Interviewer: What surface does this 76-residue minibinder cover on its target, a VapC family toxin from a Saprospirales type II toxin-antitoxin system?

The target is MLIDSNIIIIASKLTNIGVLNYLKKREKALCASIVSKIEVLGYHQLKQVEKEFLNNFFNAIPILQLDAVVAEKAIELRQRKPLSLADSILAATALVNNLPLFTDNIKDYAGIKGLKLISVDDALSSS

The starting binder is MKSFAKKFSDPNSLLLSDYLDLMEFANKELSKKFPDLSKADDPDDPEYRKQRKLFLSYRDAAYELALKLLKKKAKQ

In silico complex, binder last:
Amino acid sequence: MLIDSNIIIIASKLTNIGVLNYLKKREKALCASIVSKIEVLGYHQLKQVEKEFLNNFFNAIPILQLDAVVAEKAIELRQRKPLSLADSILAATALVNNLPLFTDNIKDYAGIKGLKLISVDDALSSS
Amino acid sequence: MKSFAKKFSDPNSLLLSDYLDLMEFANKELSKKFPDLSKADDPDDPEYRKQRKLFLSYRDAAYELALKLLKKKAKQ
């Protein structure tokens, strides 16, 4: 299961026990994109204590790279739908690796053929 | 659930689960101060502005405690 940058942010806020419990239930199947590491750790208002903890978290999770195959898929997706650069890379990474994408905003990814989506509502209902 | 101390007694086994357990621990510490955490972090909640500085202070303290536990394990 590929986790979206916003899911990592939600978890890091420490305010949603349901998201944390779902991530723990799926811990052996979790991975993230390199784009999510950049978005989360690159936030200019991130406090040093949060940055240190999250840096260690990203070192403990499998990080899928932006390679040429993923990049070509992201190009195709952006040509068909107005996607942000980060969203296009996340969707492409999920498709290329045949992974479901866990996100708090399934609307951004709606209509992408072959992309399996897990919402926060779906995760909380399954627990 | 296994004890928190037992999970951190193996210094070479720091896993994603260890970080998720630390986040759960920090969530529990924070919820002792804020019974409804979803409202405490909701900008649309009427008490948000009043409580925001205090909430962030407690969250920072929870993170500092989690980092201390992590560094203690990594030192072993």

Designer: It covers a hydrophobic patch around target L14, F53 and F57, formed by helices and a loop and bordered by charged residues such as K24 and E50. The binder meets it mainly with helices 1 and 3. None of these binders has been made or tested, so structures and outcomes alike are computed.

Interviewer: Is the binder change L30E tolerated without loss of affinity?

Designer: No, predicted affinity falls sharply. Binder L30, in helix 1, only grazes target K13 and L14, yet with glutamate no reliable complex emerges. Such light contact doesn't explain the loss, though the leucine may support the binder's own fold.

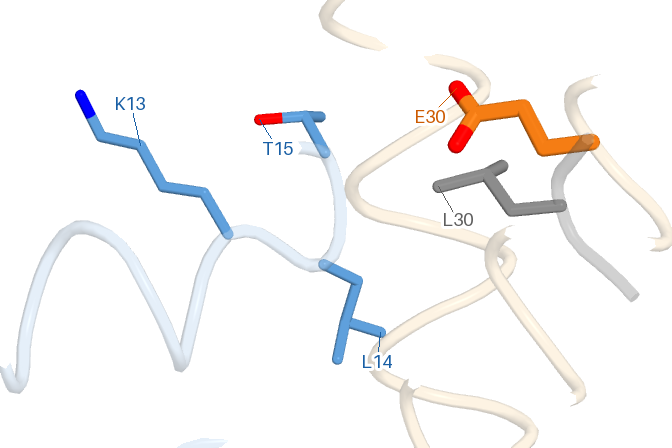
L30E laid onto the earlier pose, with the old side chain gray, the new one orange and target K13, L14 and T15 blue. In every panel, a dashed line is a polar contact in that particular model; a bond that most other predictions lack is treated as absent in the text.

Interviewer: Would swapping the working design for the Y63F variant improve it?

Designer: No, it's a predicted setback. Y63, in helix 3, hydrogen-bonds to the backbone of target S12 and lies against L14, V49, E50 and F53. Phenylalanine keeps the ring but lacks the hydroxyl, and the binder's placement becomes uncertain, suggesting that the hydrogen bond helps anchor it.

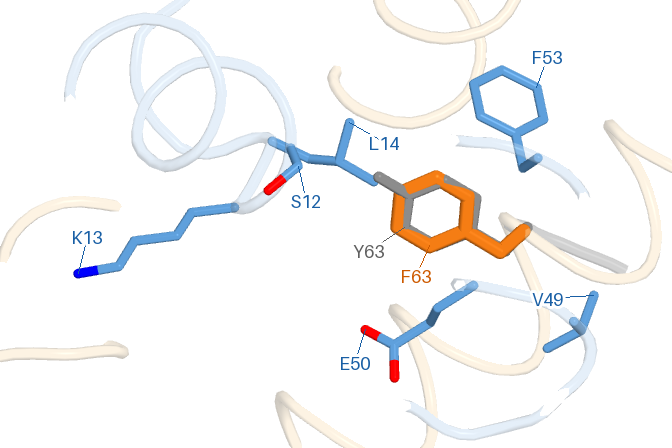
Y63F with target S12, L14, V49, E50 and F53.

Interviewer: I only have budget for variants that improve binding. Does R59A qualify?

Designer: It doesn't; computed binding drops steeply. R59, in helix 3, rests against target K13 and forms a salt bridge with E50. Alanine gives no dependable binding mode, probably because it has neither the reach nor the charge.

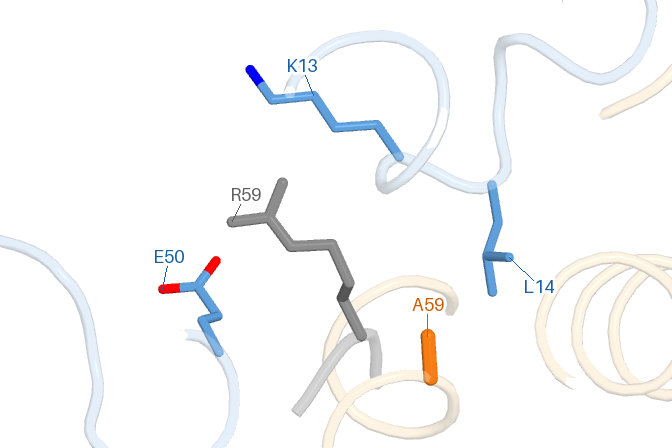
R59A with target K13, L14 and E50.

Interviewer: How does binding shift, if at all, with S17F?

Designer: It shifts far downward in the prediction. S17, in helix 1, just brushes target E27, and the variant has no clear docking position. A bulky, oily ring may be a poor neighbour for that acidic side chain.

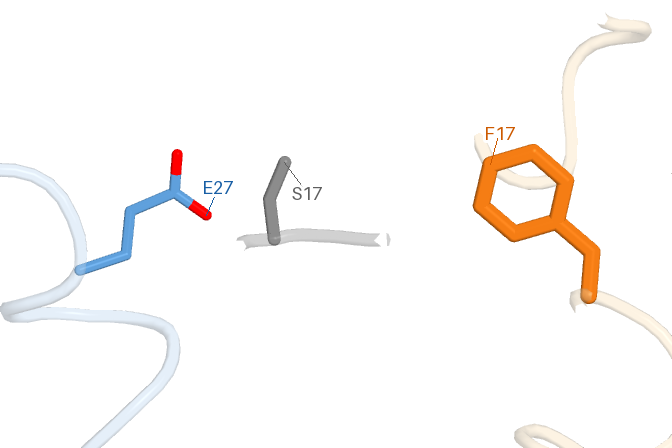
S17F laid onto the earlier pose, beside target E27.

Interviewer: How would you describe the impact of L16A?

Designer: Strongly negative, the prediction says. L16, in helix 1, nestles among target E27, L30, F57 and I61. With alanine the complex is uncertain, presumably because a methyl group leaves this largely hydrophobic site underfilled.

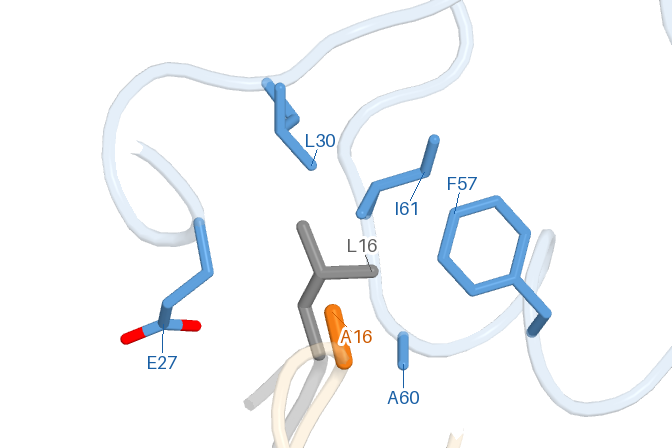
L16A with target E27, L30, F57, A60 and I61.

Interviewer: Does the binder tolerate L20V?

Designer: No, much of its predicted affinity is lost. Binder L20, in helix 1, lies against target L23 and K24, while the valine variant cannot be placed reliably. Valine is shorter and less suited to helices, and either could matter.

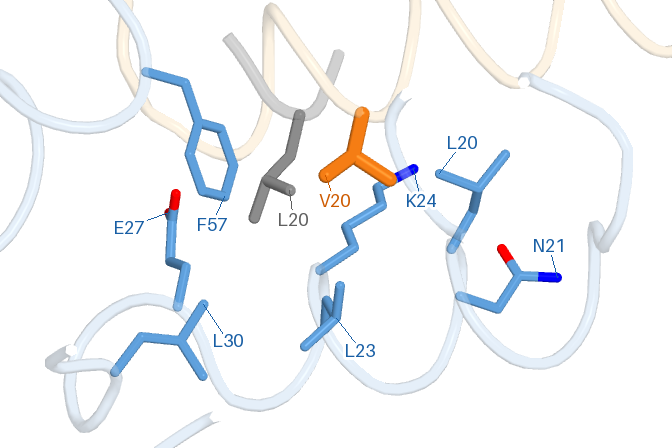
Binder L20V with target L20, L23, K24 and E27.

Interviewer: Would moving to Y19M improve on the working design?

Designer: Yes, it's a predicted improvement, and it becomes the working design. Y19, in helix 1, contacts target N56, F57 and A60. Methionine keeps N56 and F57 and trades A60 for F53, so its flexible chain may fit the aromatic patch better. Binder L30 and R59 also gain contact with target L14.

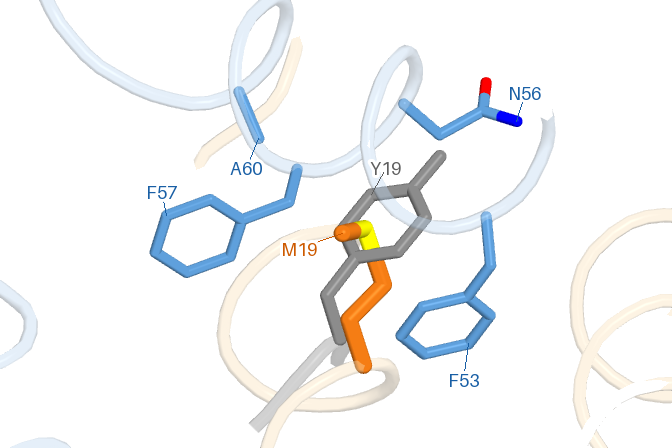
Y19M with target F53, N56, F57 and A60.

Interviewer: Does adding F4I earn a place in my budget?

Designer: It doesn't; predicted binding is about flat. Neither side chain at this binder loop position makes lasting contact with the target, which probably explains why. F4 stays.

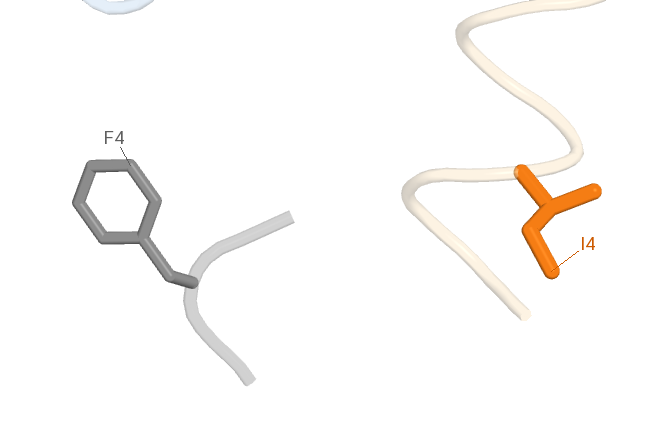
F4I with the old binder laid onto the new pose and no target residue close enough to draw.

Interviewer: Can you tell me whether D21E shifts binding?

Designer: As modelled, it hardly shifts, so D21 stays. This helix 1 aspartate forms a salt bridge with target K24, which glutamate only skims, while binder L67 gains contact with target V49. The bridge may contribute little, or the gain may offset it.

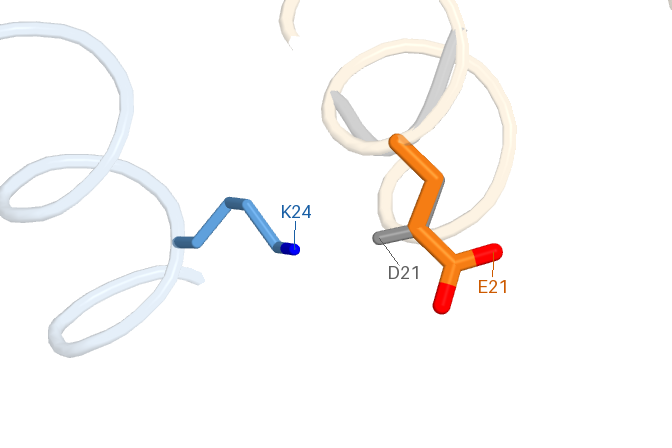
D21E beside target K24.

Interviewer: What is the impact of Y63H?

Designer: Negative, going by the prediction. Histidine keeps the hydrogen bond to the target S12 backbone and the contacts with L14 and F53, but no longer fits closely against S12 or E50. Elsewhere, binder L15 reaches target A60, binder L67 reaches target F53, and binder D60 no longer sits near target E50. These don't compensate, so tyrosine's larger ring seems to matter alongside its hydrogen bond.

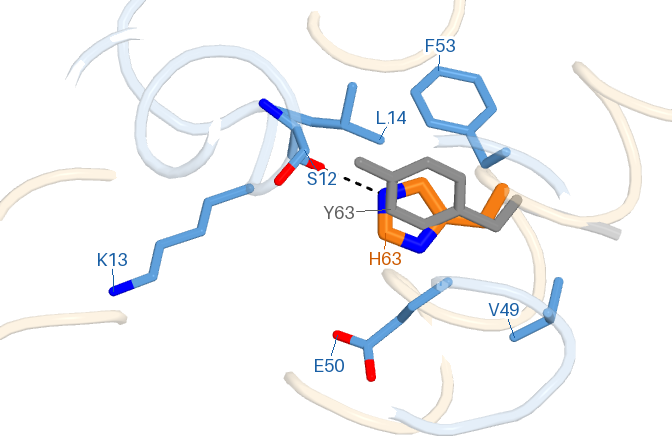
Y63H with target S12, L14, E50 and F53.

Interviewer: Is L70K tolerated?

Designer: No, computed affinity drops heavily. L70, in helix 3, leans on target N56, and lysine leaves the bound arrangement in doubt. A charge may be unwelcome so near the hydrophobic patch.

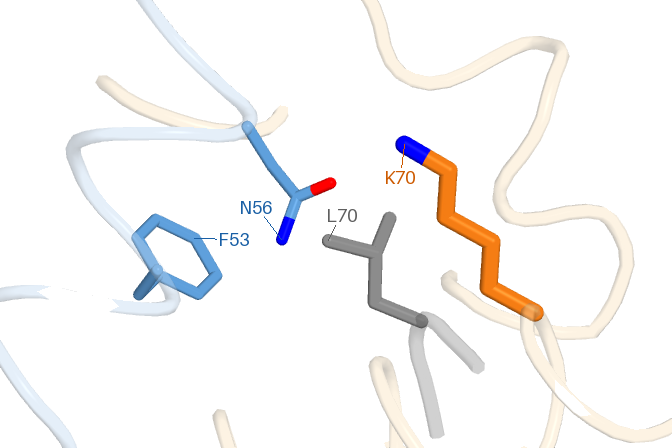
L70K laid onto the earlier pose, with target F53 and N56.

Interviewer: Would switching to L16F be an improvement?

Designer: No, it's a large predicted setback. In the working design L16 fits against target E27, F57 and I61, whereas phenylalanine yields no trustworthy complex. Since alanine also fares badly, the site appears to select for size and shape.

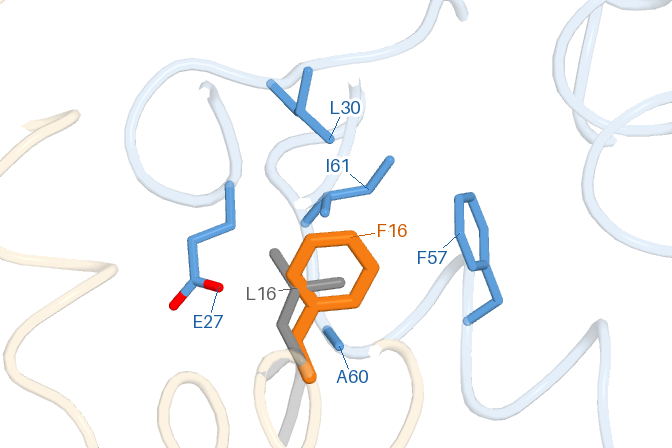
L16F with target E27, L30, F57 and I61.

Interviewer: Does L20V qualify for the budget now that the binder carries M19?

Designer: It doesn't; predicted binding goes down. This time the binder can be placed: valine keeps target K24 but exchanges target L23 for target L20, and binder L67 picks up target V49. Leucine's longer reach seems preferable in both backgrounds.

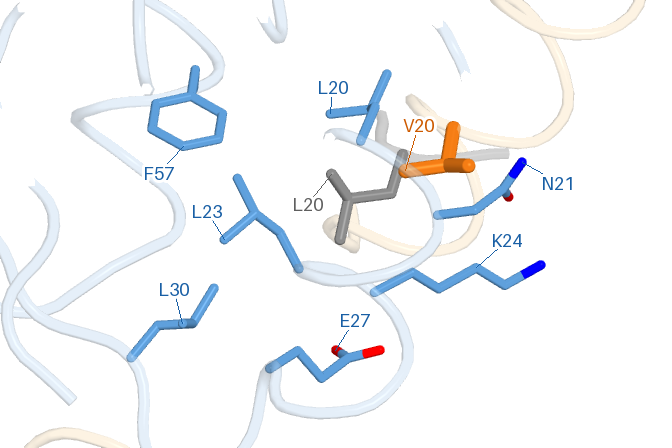
Binder L20V with target L20, L23, K24 and F57.

Interviewer: Which way, if any, does R59Y move binding?

Designer: Far downward, as computed. Tyrosine keeps arginine's contacts with target K13 and L14 and hydrogen-bonds to E50 and the S12 backbone, but the salt bridge to E50 is gone. Binder D41 also loses target T15, and binder D60 is no longer near target E50. Together with R59A, this suggests that the positive charge is what counts.

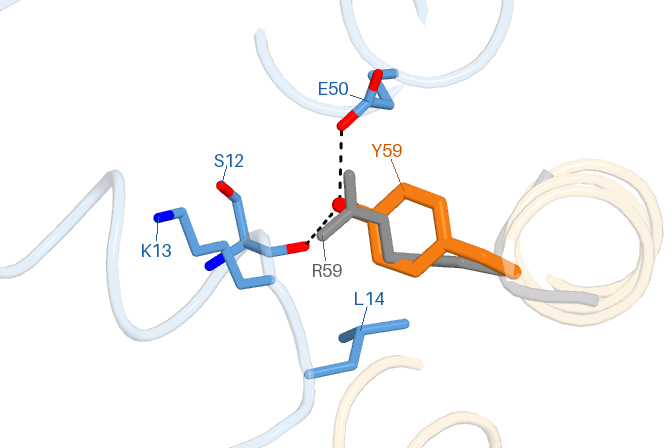
R59Y with target S12, K13, L14 and E50.

Interviewer: How would you describe the effect of L16Y?

Designer: Very negative, by prediction. Leucine's fit against target E27, F57 and I61 gives way to an unresolved binding mode. Like phenylalanine, tyrosine is probably too bulky here.

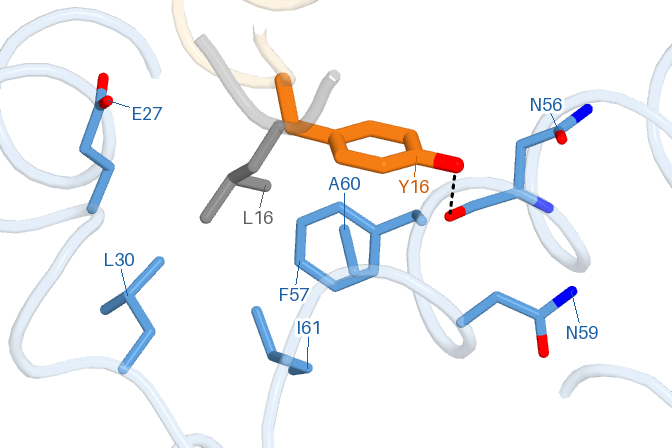
L16Y with target E27, L30, F57, A60 and I61.

Interviewer: Can the binder take L30F without losing affinity?

Designer: No, a large loss is expected. Binder L30 now contacts target L14, and with phenylalanine no convincing complex appears. Both a charge and a ring fare badly here, hinting that leucine's shape matters, at the interface or within the binder.

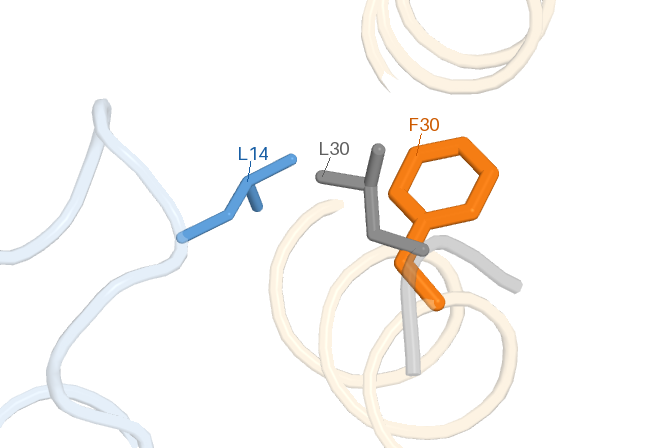
Binder L30F beside target L14.

Interviewer: Would the F55T variant be a step up?

Designer: No, it's a major setback in the prediction. F55, in helix 3, covers T15 in the target's loop, while threonine makes no stable contact. Binder L67 gains target V49 and F53, but binder L70 loses target N56. The large ring may be needed to reach the loop.

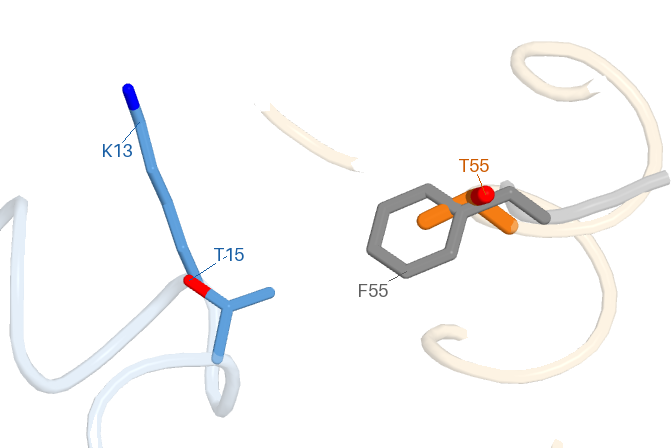
F55T with target K13 and T15.

Interviewer: Does D60N meet my budget rule?

Designer: It qualifies; predicted binding rises greatly, and N60 joins M19 in the working design. D60, in helix 3, sits near target E50, placing like charges together. Asparagine is similar in size but neutral, and only grazes target K47 and V49, so relief of repulsion is the likely cause. Binder S17 and L20 also gain target E27, and R59 hydrogen-bonds to the target K13 backbone. Meanwhile binder M23 and L30 lose target L14, and binder D41 loses a salt bridge with target K13.

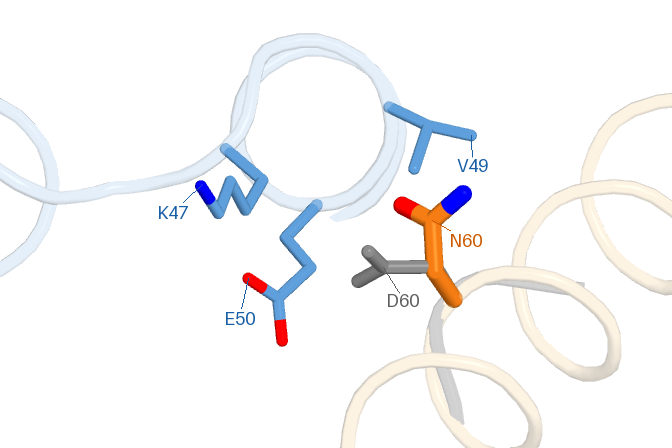
D60N with target K47, V49 and E50.

Interviewer: How does binding respond to Y63L?

Designer: Modelled binding shifts steeply downward. Leucine still meets target L14, E50 and F53, but loses V49 and the hydrogen bond to the S12 backbone. Binder M23, L30 and D41 regain their contacts with the target loop, while binder S17, L22 and E24 lose close contact with target E27, F53 and K24, respectively. Considering phenylalanine and histidine too, the site seems to want both a large ring and a hydrogen-bond donor.

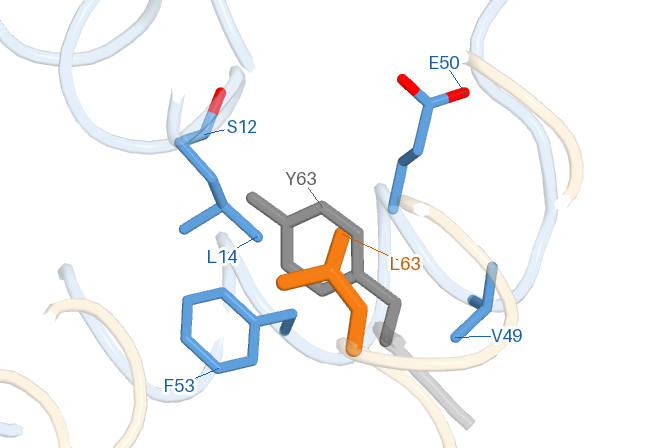
Y63L with target S12, L14, V49, E50 and F53.

Interviewer: Which design comes out best overall?

Designer: The one carrying Y19M and D60N. It is predicted to bind far better than the start, and its interface is modelled with confidence.

Its sequence is MKSFAKKFSDPNSLLLSDMLDLMEFANKELSKKFPDLSKADDPDDPEYRKQRKLFLSYRNAAYELALKLLKKKAKQ

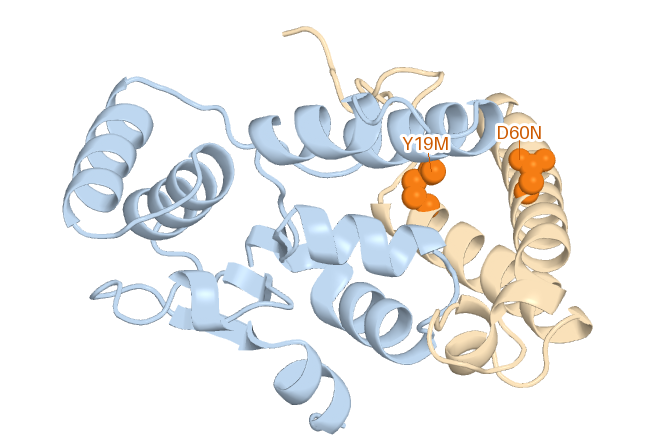
The final complex, with the target pale blue, the binder pale orange and the Y19M and D60N side chains as orange spheres.

Interviewer: So what does this target want from a binder?

Designer: The predictions favor well-fitted hydrophobic side chains over the target's helices: leucine at binder 16 against target F57 and I61, methionine at 19 against F53 and F57, and leucines at binder 20 and 70. Binder M23 and L67 also line this surface, though no variant probes them. Toward the target's loop, they favor leucine at binder 30, phenylalanine at 55, and tyrosine at 63 for its ring and its bond to the target backbone. Around target E50, they favor positive arginine at binder 59 and neutral asparagine at 60.

They disfavor a negative charge at binder 60, glutamate at 30, lysine at 70, aromatic rings at 16, 17, 30 or 59, and smaller side chains at 16, 20, 55, 59 or 63.